The target was a response regulator from an Actinomycetes bacterium.

Target sequence: MTIRVADIGRDPRGSASTSASRQQMLKNGVVTQTALRVILVDDHSGFRAAVQSLLALDEQFAVIASTDSAESALEIISRAVHDHEAPPDLVVMDVNMAGMNGMVGAARMVAEHPGVKVVLCSTSPLSQLPPLPRHDDITFVSKDSIDPDALREWASRQRA

Starting minibinder sequence: NKKNKDENDKKIEKIYEKMIDYLENMEGEKNEPKKKKIIDFLKNMDYNEFTFETLKIVFKALKYFIKKYGGNNGSEELKEIKKLLQ

Predicted starting complex, target first:
Amino acid sequence: MTIRVADIGRDPRGSASTSASRQQMLKNGVVTQTALRVILVDDHSGFRAAVQSLLALDEQFAVIASTDSAESALEIISRAVHDHEAPPDLVVMDVNMAGMNGMVGAARMVAEHPGVKVVLCSTSPLSQLPPLPRHDDITFVSKDSIDPDALREWASRQRA
Amino acid sequence: NKKNKDENDKKIEKIYEKMIDYLENMEGEKNEPKKKKIIDFLKNMDYNEFTFETLKIVFKALKYFIKKYGGNNGSEELKEIKKLLQ
């Protein structure tokens, strides 16, 4: 009857909720060896959580981190590499965020971490955005067009 | 604008209720645990995150679930949810 929307997402630290989500982002550990390891970057936590829920329907994705800024995402990737862990296969990142713009973040991620692919997303159409960084490992989708099959297909184009 | 906010809140609540009803009354699907995860996400969604943009993604998750695991309670409810999300 009464909708209880507000139970969890008000976590005042975000990081505590995000920490628990990081543990759960690995799909029960091990069912597929080809799961694409994904970082979600968007300053709207509900949107990130919804995308994570969408991707979780496909066992070929593992959302390994969910964060609210390009800076935090870069730090997560750098720490993983420092700790001898693999970088993500795919970063899905909002274009317009406070602090580092997602286009700047994308350019840095692909330059600093070969093998990482970035999908930039926005509610704004591409024609209203500055030109994308020119890189084979950076592309754009509208937030309304996020689709697990299309993301997987694009992320798997390692030879392009 | 308070009038537009109240109208949007009513539409968001209606979309939420229709999605829950659709999922809870769905039959023939072949992955009960993943269906339950969508239901649990909707029921545990933070109030501040309860927006049209978020619900559009959840609707896409619902359609993707049906595509992948079957199940359906009729296309009229999906059409109504889609219309409300426009």

Every complex described here was a computed model, and every binding outcome a prediction rather than a measurement.

## Mutant 1

K60->G was predicted to impair binding severely relative to the parent, meaning the best design so far, here the starting sequence. In the binder's helix 3, K60 had rested against target L54 and I146. Lysine's long carbon stem can cover such hydrophobic residues, whereas glycine has no side chain and only grazed L54. The binder also shifted, losing contacts at K34 and F65. Reduced packing and a more flexible helix probably both contributed.

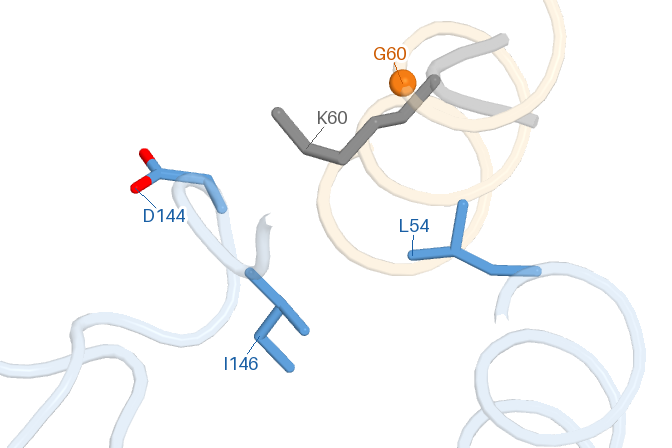
K60->G near target L54, D144 and I146, with the old side chain in gray, the new residue in orange and target residues in blue. The close-ups each come from a single predicted structure, whose polar contacts are dashed; the text goes by what most predictions agree on, which may be fewer bonds.

## Mutant 2

Y47->E was predicted to be tolerated, with no real gain, so the parent stayed. Neither tyrosine nor glutamate made a lasting contact from this binder loop, which may explain why exchanging an aromatic ring for a negative charge mattered so little.

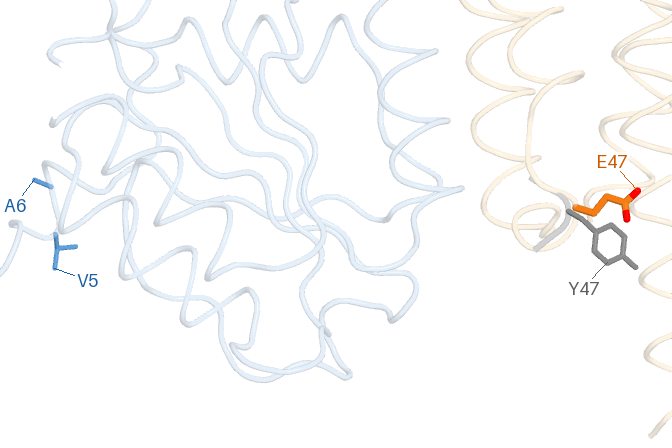
Y47->E, shown with target V5 and A6.

## Mutant 3

K43->Y ranked worse than the parent. This helix 2 position did not engage the target with either side chain. Elsewhere, binder K34 lost its hydrogen bond to the backbone of target A56, but the contacts did not reveal how the edit led to that.

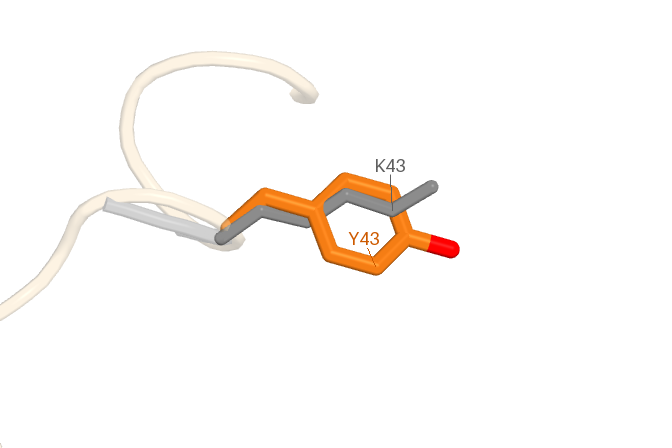
K43->Y, with no target residue near enough to draw.

## Mutant 4

With D46->I + E49->L + A61->M + K67->E, computed binding went down sharply. Leucine could not keep the hydrogen bond from binder loop residue E49 to target S45, and reversing the charge of K67 in helix 3 removed its salt bridge to target D149. Binder M61 reached beyond target L54 to S53 and L57, while position 46 remained outside the interface. The lost polar pairings were plausible causes, though no edit was tested alone.

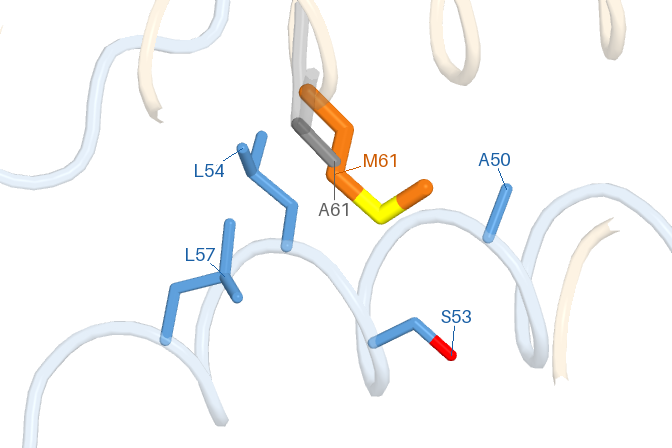
A61->M beside target A50, S53, L54 and L57.

## Mutant 5

The predicted effect of E53->L was negative. In helix 3, the glutamate had only brushed target F47, whereas leucine lay against F47, K143 and D144. Extra contact need not be favorable: a bulky nonpolar group may have been a poor neighbor for the charged K143 and D144. The hydrogen bond from binder K34 to target A56 also disappeared.

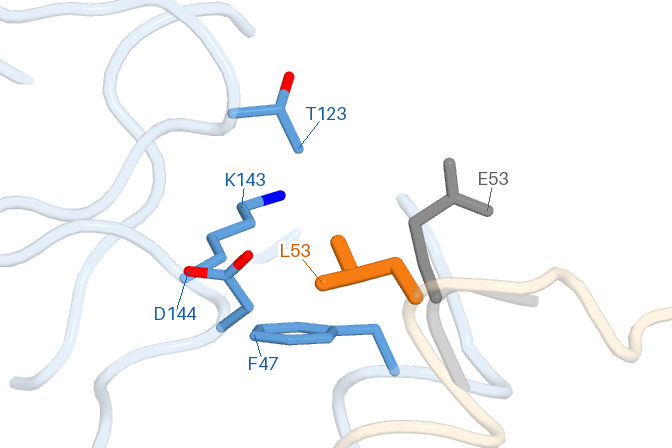
E53->L among target F47, T123, K143 and D144.

## Mutant 6

I57->Y was predicted to be highly damaging. From helix 3, I57 had nestled into a hydrophobic patch formed by target F47, A50, V51 and L54. With tyrosine there, the binder could not be placed reliably on the target. The large, rigid ring and its polar hydroxyl probably did not fit a site that suited an aliphatic chain.

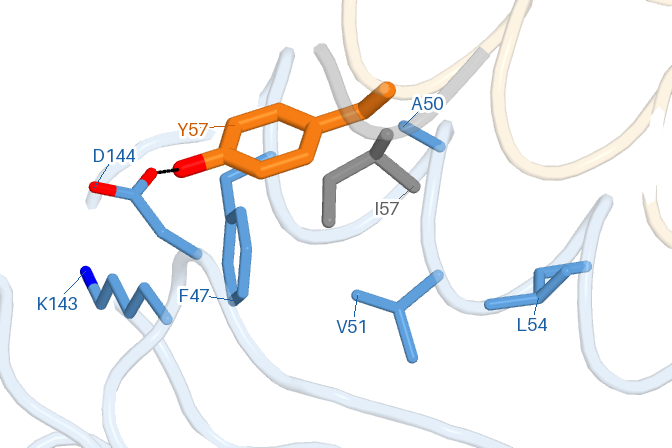
I57->Y with target F47, A50, V51 and L54.

## Mutant 7

K37->I was predicted to improve binding, and this mutant became the parent. The lysine in helix 2 had no consistent partner, but isoleucine settled against target S53 and A56. A compact hydrophobic side chain seemed a reasonable cover for these small residues. The gain came despite lost contacts between binder E49 and target G46, and between binder F65 and target L57.

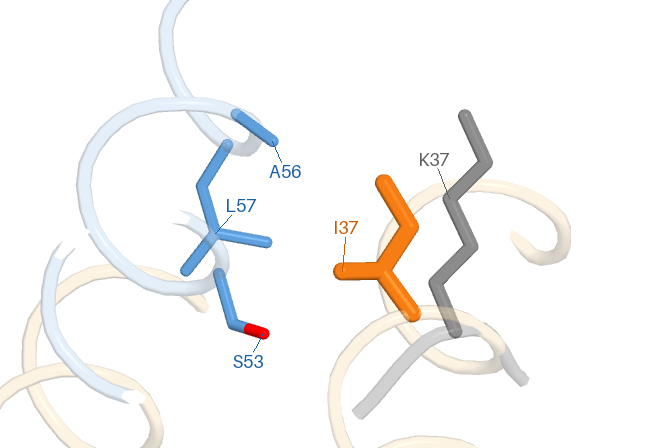
K37->I alongside target S53, A56 and L57.

## Mutant 8

K68->L ranked better and was carried forward. Although K68 in helix 3 had formed a salt bridge with target D58 in the starting design, it had no stable contact in the current parent. Leucine therefore gave up little, and it lay against D58. It cannot pair with a charge, so the benefit presumably came from a closer fit.

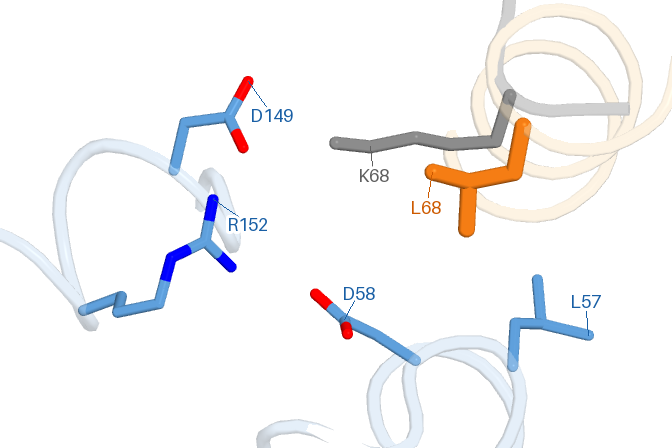
K68->L near target L57, D58, D149 and R152.

## Mutant 9

I37->A + K56->M + I57->M + Y64->F had a strongly negative predicted effect. No dependable complex emerged, leaving only the parent's contacts as clues. Alanine shortened the side chain covering target S53, A56 and L57, and M56 lacked the charge that had paired with target D144. Phenylalanine lacked the hydroxyl through which binder Y64 had bonded to target D58 and D149, while M57 altered the residue in the hydrophobic patch. The blame could not be divided among them.

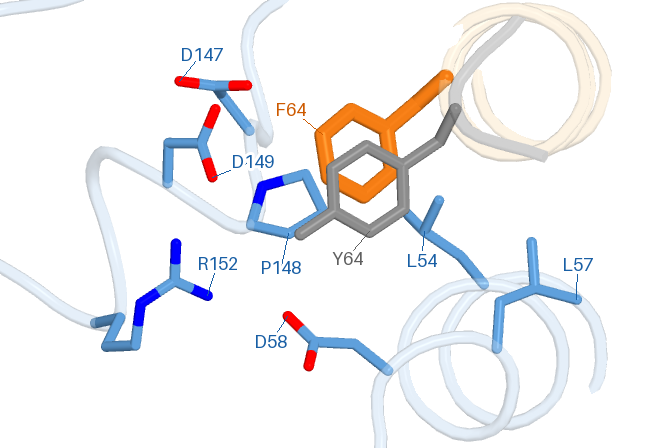
Y64->F, overlaid on the parent's pose, with target L54, L57, D58, P148 and D149.

## Mutant 10

M45->F left computed binding essentially unchanged and was not kept. In the parent, this binder loop residue touched target G46, and phenylalanine did the same. Glycine offers little surface, so the ring apparently found nothing more to cover than methionine had.

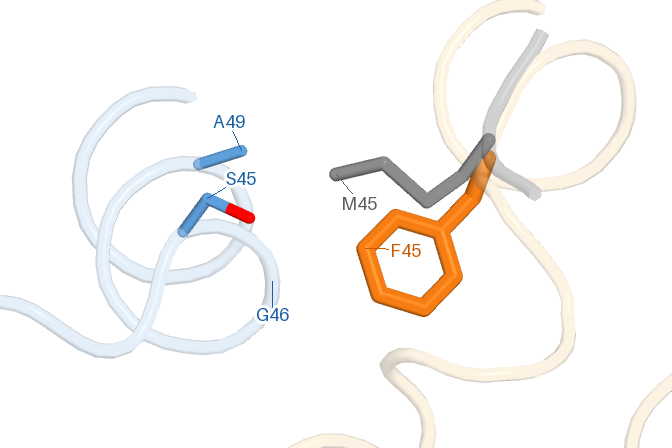
M45->F next to target S45, G46 and A49.

## Mutant 11

K60->H + A61->G + Y64->R + Y69->I ranked far below the parent. All these edits fell in helix 3, and the resulting binding arrangement was too uncertain to read. In the parent, K60 and Y69 had hydrogen-bonded to the target backbone at D144 and L57, respectively, A61 had touched target L54, and Y64 had spanned target L54, L57, D58 and P148. Reshaping so much of this face, while adding a helix-weakening glycine, probably disrupted the fit.

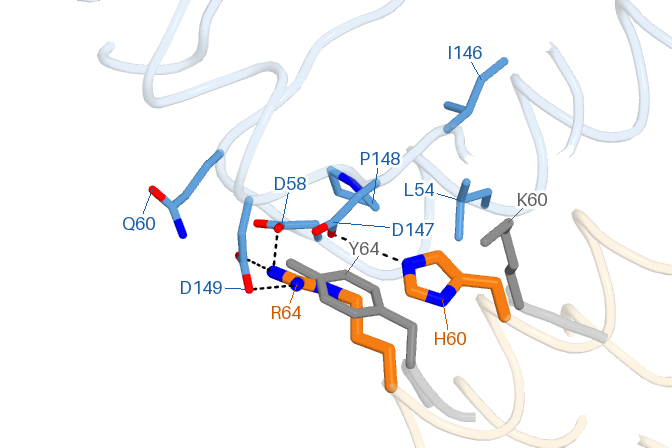
K60->H + Y64->R with target L54, D58, I146, P148 and D149.

## Mutant 12

Computed binding went up with E53->T + E77->P, and both edits entered the parent. Binder E53 had contacted only target T123, whereas threonine also reached F47 and K143. Small and partly polar, it may have suited this mixed surface better than the leucine of mutant 5. Position 77 in helix 4 stayed out of contact, making threonine the likelier contributor, although the edits were never separated.

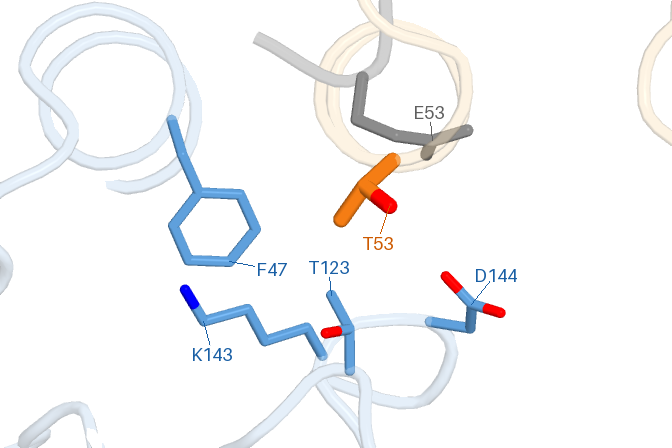
E53->T amid target F47, T123, K143 and D144.

## Mutant 13

I38->L + N73->D was predicted to impair binding greatly. Position 38 in helix 2 touched target L57 before and after, and loop position 73 engaged the target in neither form. Binder L68 lost its hold on target L57, while binder F41 gained contact with target S53. These modest changes did not explain so large a drop.

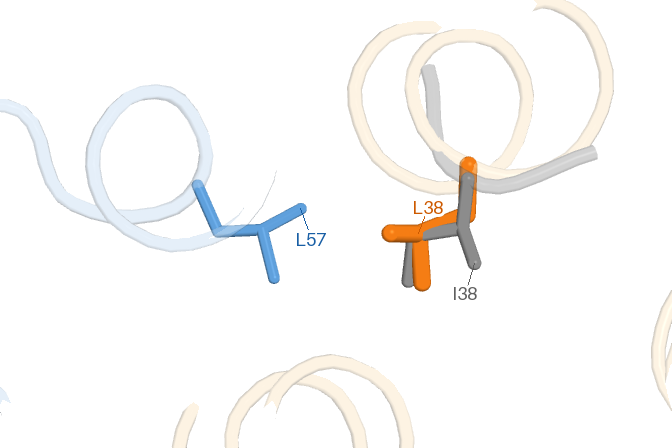
I38->L beside target L57.

## Mutant 14

K56->R + K82->R ranked about level with the parent, which was retained. Arginine at position 56 in helix 3 preserved the salt bridge to target D144, suggesting that either positive side chain could serve there. Position 82 in helix 4 had no regular target partner before or after.

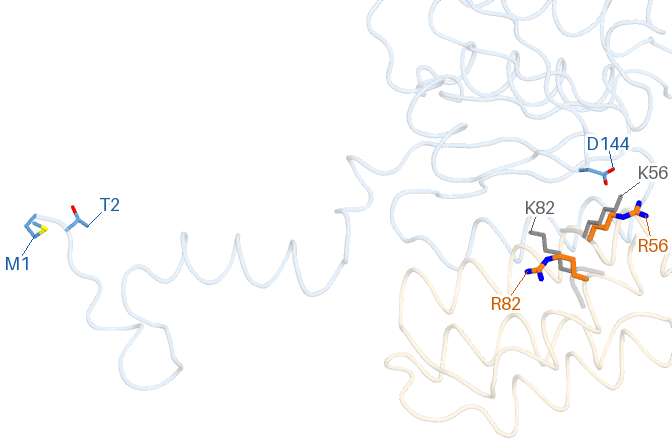
K56->R + K82->R, shown with target M1, T2 and D144.

## Mutant 15

F41->L + F50->M + K56->R + I57->M was predicted to be advantageous, and the whole set was adopted. Binder M57 kept target F47, A50 and V51 and exchanged L54 for I146, perhaps because a flexible, unbranched chain could reach farther across the patch. In helix 2, L41 retained target A49 and A50 and added S53. Binder R56 maintained the salt bridge to target D144, and loop residue M50 stayed off the interface.

The unedited binder T54 also came against target G46 and F47, hydrogen-bonding to the F47 backbone. No single edit could take the credit, but M57, also present in mutant 9, was evidently compatible with a well-ranked design.

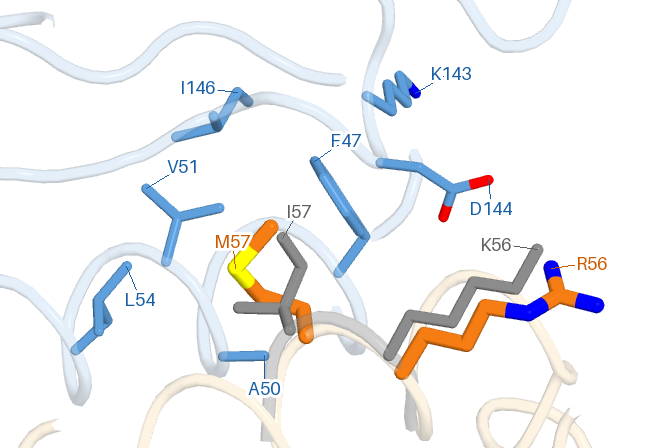
K56->R + I57->M with target F47, A50, V51, D144 and I146.

## Mutant 16

Computed binding went down with M57->L + Y64->L. Leucine at binder position 57 still occupied the hydrophobic patch, touching target L54 instead of I146. At position 64, leucine kept target L54 and L57 but lost P148 and D58, including the hydrogen bond to the latter. Binder I37, T53 and T54 also shed contacts. Losing tyrosine's reach and hydroxyl seemed the more obvious cost, though either edit could have contributed.

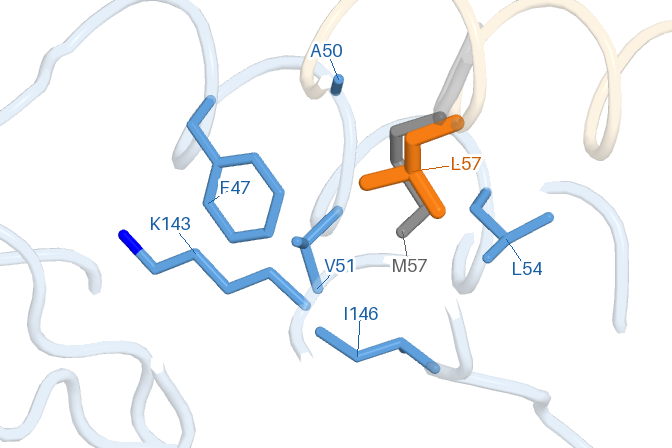
M57->L among target F47, A50, V51, L54 and I146.

## Mutant 17

T53->N + A61->R was predicted to be severely damaging. The modeled binder had no trustworthy placement after these helix 3 edits. Its small A61 had sat against target L54, where a long, charged arginine would probably be crowded. Asparagine also lacked the threonine methyl group that may have suited target F47, so the cause remained uncertain.

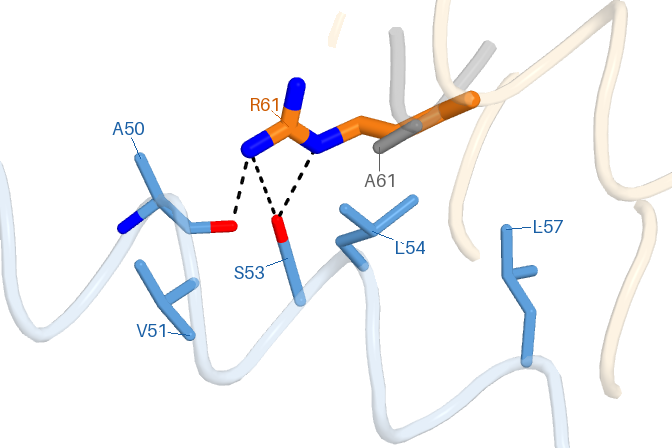
A61->R near target A50, V51, S53, L54 and L57.

## Mutant 18

I37->K had an approximately neutral predicted effect, and the parent kept its isoleucine. Restoring the original lysine removed this position's contacts with target S53 and A56, while binder K34 moved its backbone-directed hydrogen bond from target A56 to L57. The advantage seen in mutant 7 thus appeared to depend on context, and the edits adopted since may have made it dispensable.

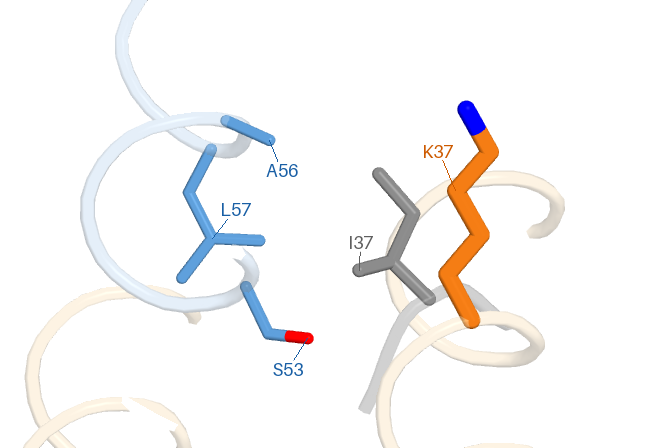
I37->K alongside target S53, A56 and L57.

## The final design

Mutant 15 was the best design overall. It ranked far better than the start, with a confidently predicted interface, and carried K37->I + F41->L + F50->M + E53->T + K56->R + I57->M + K68->L + E77->P.

Final sequence: NKKNKDENDKKIEKIYEKMIDYLENMEGEKNEPKKKIIIDLLKNMDYNEMTFTTLRMVFKALKYFIKLYGGNNGSEPLKEIKKLLQ

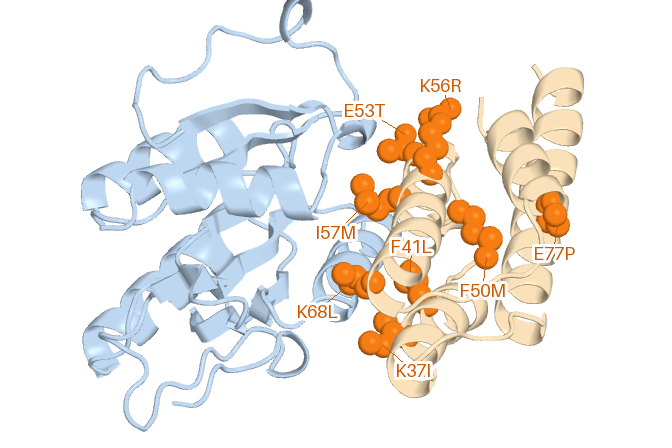
The whole final complex, with the target in pale blue, the binder in pale orange and side chains that differ from the start as orange spheres.

## What this target wanted from a binder

The predictions favored a binder whose helix 3 covered the target's hydrophobic stretch from F47 to L57, supported by helix 2. At the center, they favored an aliphatic or flexible nonpolar side chain at binder position 57, methionine in the best design, with a small alanine at 61 and a long lysine at 60. Tyrosine at 64 offered both a ring for packing and a hydroxyl for target D58. Nonpolar binder residues at 38, 41, 65 and 68 extended the covered surface, while isoleucine at 37 helped early but later appeared optional.

Around that center, the best-ranked designs kept positive charges at binder positions 56 and 67, facing target D144 and D149, and a small, partly polar threonine at 53. Binder E49 hydrogen-bonded to target S45, and binder K34, T54, K60 and Y69 to the target backbone.

The predictions most clearly disfavored glycine at binder position 60 and tyrosine at 57, followed by leucine at 53 and tyrosine at 43. Replacing Y64, enlarging A61, removing the polar pairings of E49 and K67, and I38->L + N73->D also accompanied poorer predicted binding, but those warnings rested on combined edits.